Scientist: The target is a DUF3718 domain-containing protein from Colwelliaceae: MKPLIFITFAAFAGFVYVPASQSANLASNICEYVAVDDKGRLRKLLKSNRLKLRNVFKDVSCDNDNILIFAAKKNAKEIGQLLIKKLPKGVIESELENLVSISPQLAELAQARIN

The starting binder, a nanobody, is: EVQLVESGGGVVQPGGSLRLSCAASGFTFSDYTMHWVRQAPGKGPEWVSSISASGDLILYADSVKGRFTISRDNSKNTLYLQMNSLRPEDTALYYCARTPTITVSPDGYELNIDYSSQGTLVTVSS

Folding the sequences together gives this model.
């Protein structure tokens, strides 16, 4: 009688390259507009593609940062304020410690939003 | 324990269709970007498609764009790949993988892929 074969998954490091492509341009444009603090173009992009800011925050990282931390690192004050105003309070609370070390100005806004 | 289990592979003629499934367990599926990767005989792994955690952002490799459709059902913890107009060059072992987000970098990015599963074999031949 042969033993039953059980299939299990284990995590091993393997690298698969994802090339820059036109289907990735939407996420790349989001990161570009955040980097240059272009709130107007960011809002237009989200509206025309029916994207919600909360979902973009959840879905996209720019240089391995979420878009709020990325905005803080890029000194993108208008987009940073927009994010602190529009994202759920729980998200803002979870990012406060990281913001303090990067942007005291955005951290102050985040603390005021939580209070 | 993280588990990803692929199914739905098989043998099909050129121009045919297959639907792959990837069942996930051991993690919060709805928090992760999901990917399909394939490995043809004698070749390295090739990225095929990605779908963001929310499902709002979808990416395809140029070689499959217009023929393949990625989707997810977060209530069933399942990722799908609908493959239409299959060609012999689509013959490969197909895997699913996860990452936290769609990462944007100037030169593209690398996926850190788990290879513990057998994958599901797709063979496209006459």

Where do they meet?

Colleague: Numbering each chain sequentially, without an antibody scheme, the binder's long loop pairs backbone to backbone with two target stretches, Gly14 to Val18 and Asp59 to Asp63. Binder residues 52 to 57 sit near the target helix bearing Asn55, Lys58 and Asp59. All structures and binding effects here come from prediction, not laboratory measurement.

Scientist: Binder Val104 rests against target Ala27, Ser28 and Cys31 and pairs with the backbone of Ser61 and Asp63. Does Val104Leu push affinity up or down?

Colleague: Down, by prediction. Leucine keeps the packing but loses the pairing, perhaps because its longer side chain lifts the loop away.

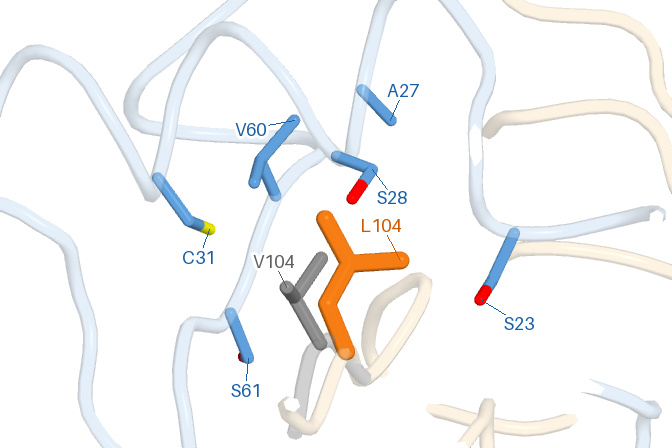
Val104Leu near target Ala27, Ser28, Cys31 and Ser61, with the old side chain gray, the new one orange and target residues blue. Dashes in these pictures mark polar contacts in a single prediction; only those that persist from model to model count as bonds in the text.

Scientist: Binder Leu57 touches target Leu26 and Leu51. Imagine a mutant differing from the parent, our best design so far, only by Leu57Ile. How does it compare?

Colleague: Predicted affinity is comparable, so the parent stays. Isoleucine leaves those leucines and only grazes target Asp59 and Val60. Binder Thr103 gains packing against target Ser61 and Asn64, which may compensate.

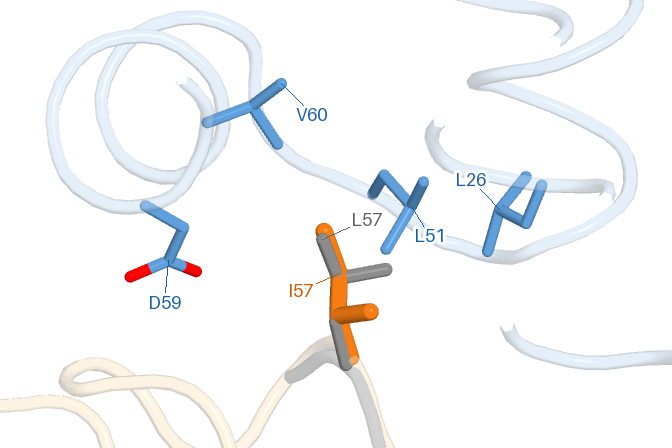
Leu57Ile near target Leu26, Leu51, Asp59 and Val60.

Scientist: Binder Thr101 touches target Asp59 and hydrogen-bonds to Ser61. What happens with the combination Leu57Ile/Thr101Ile?

Colleague: Computed affinity falls. Ile57 again makes little contact, while Ile101 lies against target Asp59, Val60 and Ser61 without the hydrogen bond. Since Leu57Ile alone is neutral, losing threonine's hydroxyl is the likely cost.

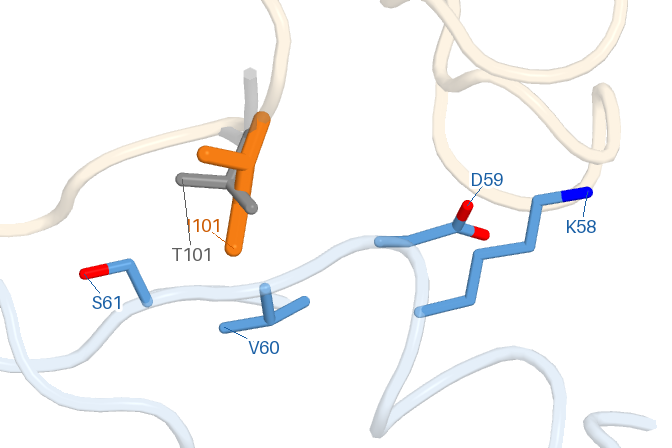
Thr101Ile near target Asp59, Val60 and Ser61.

Scientist: Binder Ser54 touches target Asn55 and hydrogen-bonds to Asp59 through both backbone and side chain. How would you characterise the impact of Ser54Asn on the bound state?

Colleague: It is predicted to be strongly destabilised. No reliable pose emerges, so new contacts are unknown. Asparagine may be too large for this spot.

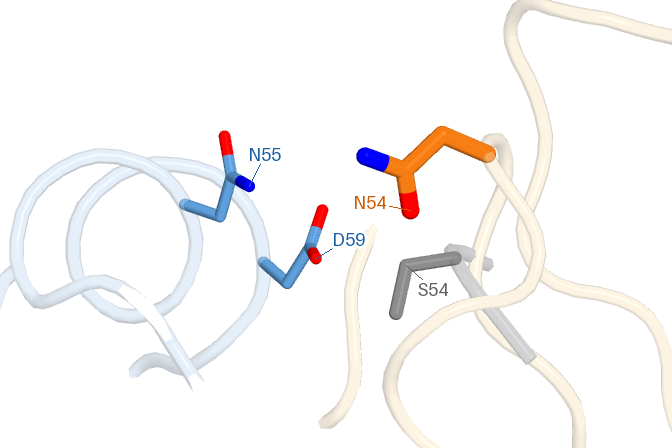
Ser54Asn near target Asn55 and Asp59.

Scientist: Binder Ser52 also touches and hydrogen-bonds to target Asp59. I'd welcome your opinion on which way Ser52Arg moves affinity.

Colleague: Far down in the prediction, with no trustworthy pose. Arginine's charge complements aspartate, but there is probably no room for it.

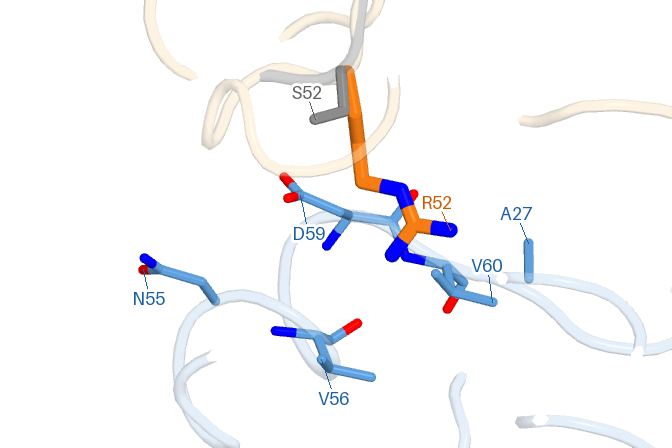
Ser52Arg laid onto the parent's pose, near target Asn55, Asp59 and Val60.

Scientist: Binder Pro100 has no consistent target contact, and Ile102 pairs with the backbone of target Asp59 and Ser61. How would Pro100Arg/Ile102Val compare with the parent?

Colleague: Its expected affinity is lower. Arg100 finds no steady partner and Val102 keeps the pairing, so the contacts don't explain the drop, and neither mutation can be singled out.

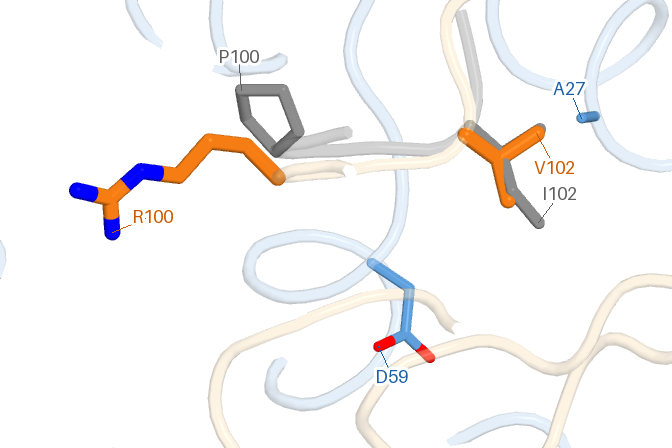
Pro100Arg/Ile102Val with target Ala27 and Asp59.

Scientist: Binder Gly108 skims target Tyr17, Val18 and Ala20, while binder Ser54 bonds to target Asp59. What happens when Ser54His/Gly108Tyr is introduced?

Colleague: Modelled affinity falls sharply. Tyr108 meets target Tyr17, and His54 touches target Asn55 and Lys58 but loses the bonds to Asp59. Crowding at 54 would fit the asparagine result, though Gly108Tyr may contribute.

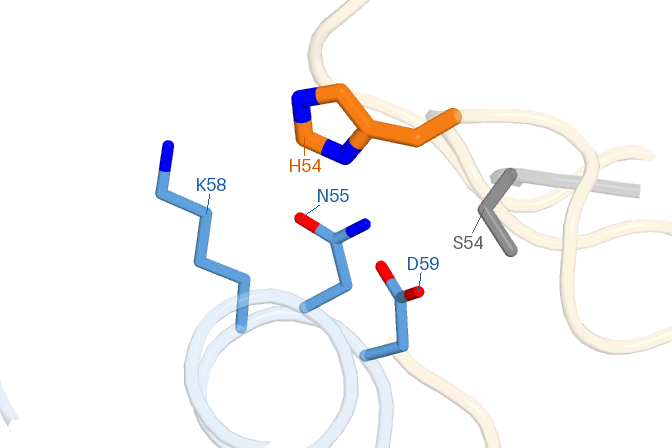
Ser54His near target Asn55, Lys58 and Asp59.

Scientist: Binder Leu59 lies against target Ser23 and Ala24. How does Leu59Phe affect the bound state?

Colleague: Its predicted stability is essentially unaltered, and leucine stays. Phenylalanine touches the same residues, suggesting room for a ring but little reward. Elsewhere, binder Leu93 gains contact with target Phe9, while binder Val104 loses its pairing with target Asp63.

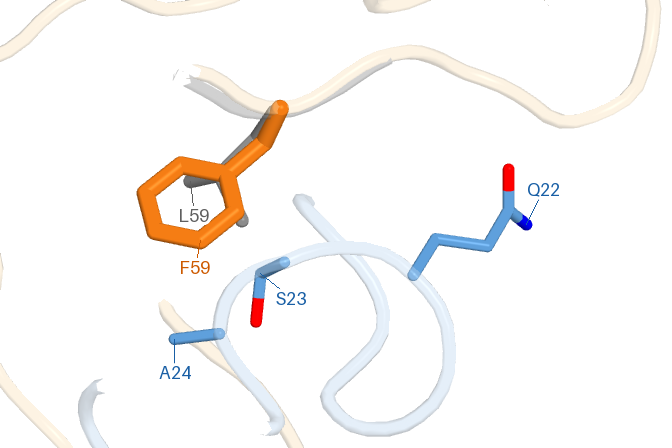
Leu59Phe near target Gln22, Ser23 and Ala24, with the parent laid onto the mutant's pose.

Scientist: Binder Ser105 just brushes target Asp63. Does Ser105Arg push affinity up or down?

Colleague: Down, as computed. Arginine forms a salt bridge with Asp63, and binder Tyr109 gains a hydrogen bond to target Ser28, so the contacts leave the loss unexplained. An attractive charge pair doesn't guarantee a better design.

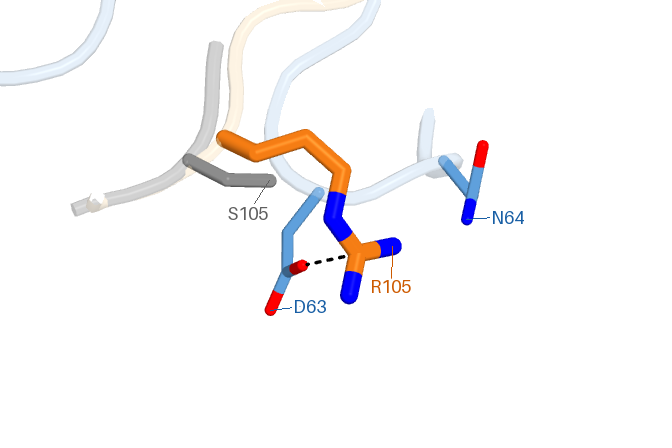
Ser105Arg near target Asp63 and Asn64.

Scientist: Binder Tyr109 leans on target Val18 and pairs with its backbone. Imagine changing only that residue, with Tyr109Leu. How does affinity compare?

Colleague: It is predicted to be higher, and this mutant becomes the parent. Leucine keeps the Val18 interactions and also reaches target Ala24 and Ala27, although binder Asp107 loses its bond to target Tyr17. A compact aliphatic side chain may fit this nonpolar patch better than a phenol ring.

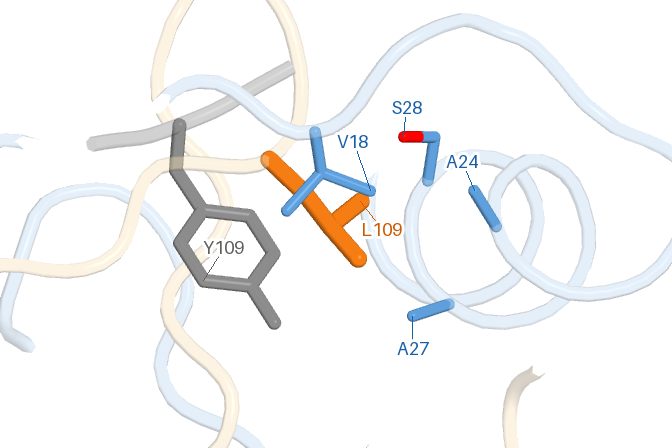
Tyr109Leu near target Val18, Ala24 and Ala27, with the earlier binder laid onto the mutant's pose.

Scientist: Binder Leu57 still touches target Leu26 and Leu51. What happens when Leu57Ile enters this parent?

Colleague: Predicted affinity holds steady, and the mutation isn't kept. Isoleucine retains only Leu26, while contacts shift along the long loop. The position seems to tolerate either branched shape.

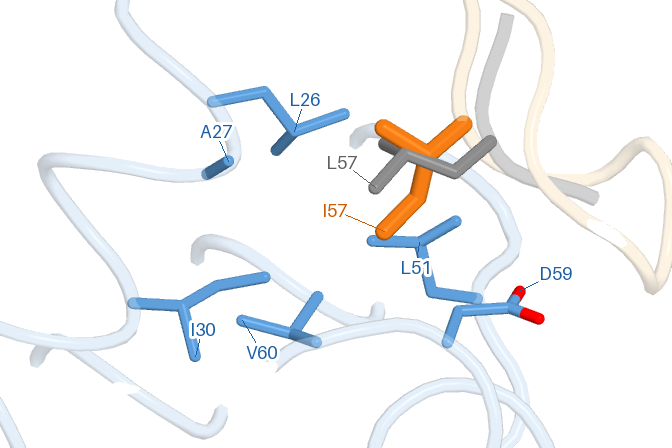
Leu57Ile near target Leu26, Ile30 and Leu51.

Scientist: Binder Pro106 has only glancing contact with target Asp63. How would you characterise the impact of Pro106Gly?

Colleague: The modelled bound state is stabilised, so Pro106Gly joins Tyr109Leu in the parent. Glycine's backbone hydrogen-bonds to Asp63, and the backbones of binder Ser105 and Asp107 bond to target Tyr17 and Ser28, respectively. Glycine offers flexibility and an amide hydrogen that proline lacks, which plausibly lets the loop settle. Binder Leu109 loses target Ala24 and Ala27, so those contacts appear dispensable.

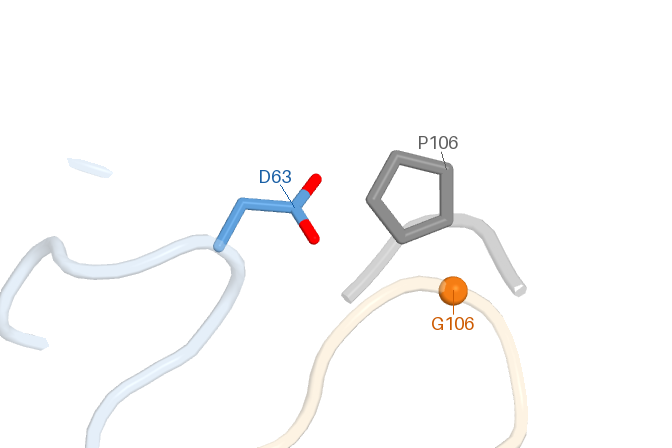
Pro106Gly near target Asp63.

Scientist: Binder Glu110 rests on target Phe15. In your opinion, does Glu110Leu send affinity up or down?

Colleague: Neither, the prediction suggests, so glutamate stays. Leucine touches target Phe15 and Tyr17, but the backbones of binder Ser105 and Gly108 lose their bonds to Tyr17. The changes may cancel out.

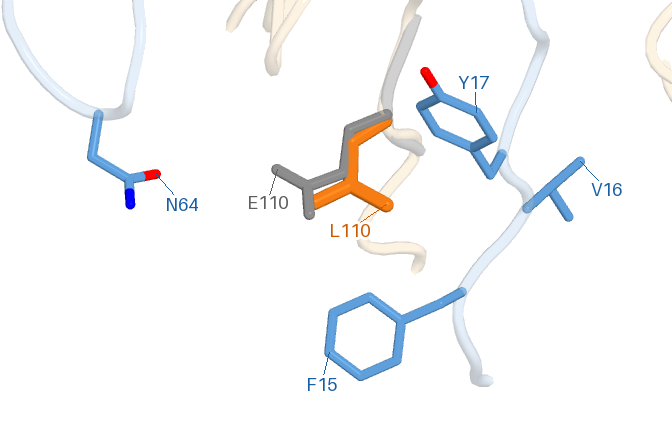
Glu110Leu near target Phe15 and Tyr17.

Scientist: Binder Ser52 still hydrogen-bonds to target Asp59. How would a mutant differing only by Ser52Tyr compare?

Colleague: Its predicted affinity is far lower, and no dependable pose emerges. As with arginine, bulk is the likely problem.

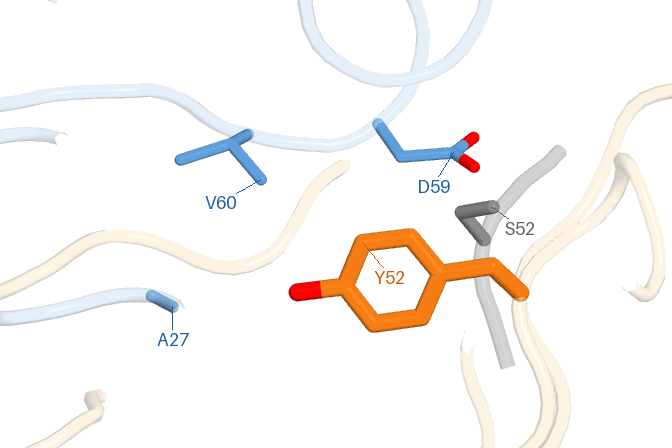
Ser52Tyr near target Ala27, Asp59 and Val60.

Scientist: With Ser52 holding that bond, and binder Ser105 bonding through its backbone to target Tyr17, what happens on introducing Ser52Gly/Ser105Ile?

Colleague: Computed affinity rises, and both mutations are kept. Gly52 hardly touches target Asp59, and Ile105 lies against target Asp63. Binder Ser54 loses its bonds to Asp59, but binder Thr33 now touches that aspartate, while binder Ser30 and Asp31 regain a hydrogen bond and a salt bridge, respectively, with target Lys58. Glycine may let this region reseat while isoleucine adds packing, but neither mutation appears alone, so the credit can't be divided.

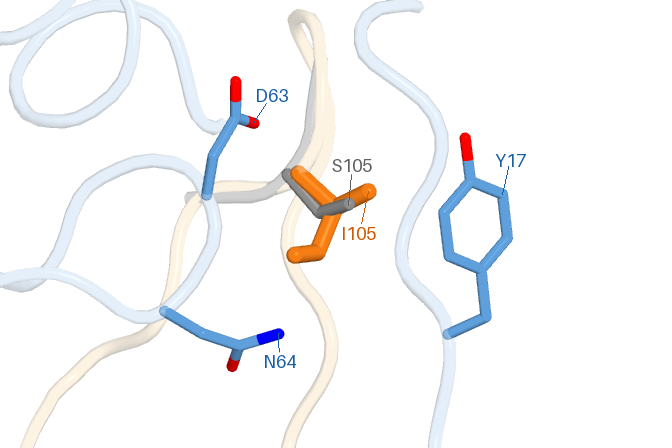
Ser105Ile near target Tyr17, Asp63 and Asn64.

Scientist: Which design ranks best overall?

Colleague: Ser52Gly/Ser105Ile/Pro106Gly/Tyr109Leu, predicted to bind far better than the start, with a confidently modelled interface: EVQLVESGGGVVQPGGSLRLSCAASGFTFSDYTMHWVRQAPGKGPEWVSSIGASGDLILYADSVKGRFTISRDNSKNTLYLQMNSLRPEDTALYYCARTPTITVIGDGLELNIDYSSQGTLVTVSS

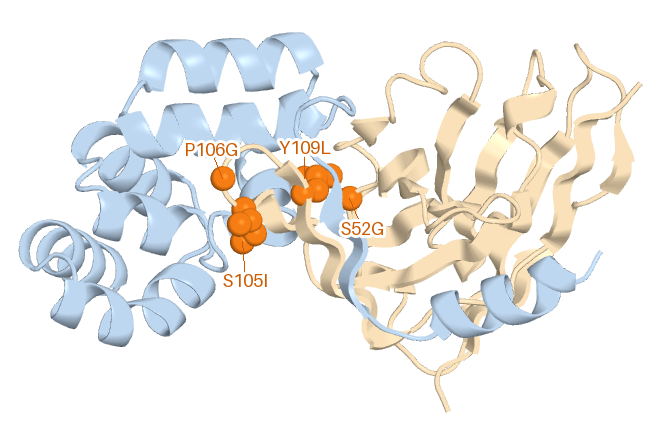
The whole final complex, with the target pale blue, the binder pale orange and side chains that differ from the start as orange spheres.

Scientist: What does this target want from a binder?

Colleague: The predictions favor backbone pairing along both target stretches: binder 102 and 104 with target Asp59, Ser61 and Asp63, and binder 109, 111 and 113 with target Val18, Val16 and Gly14. In that binder loop, they prefer threonine at 101 to hydrogen-bond with target Ser61, compact valine at 104, flexible glycine at 106 and aliphatic leucine at 109.

Near target Lys58 and Asp59, the favored design has an acidic residue at binder 31 and small ones at 52 and 54, with Gly52 supported only alongside Ile105. Binder positions 57, 59 and 110 accept the hydrophobic replacements tried, without predicted gain. The predictions argue against leucine at 104, arginine at 105, the Pro100Arg/Ile102Val pair and, most strongly, larger side chains at 52 or 54.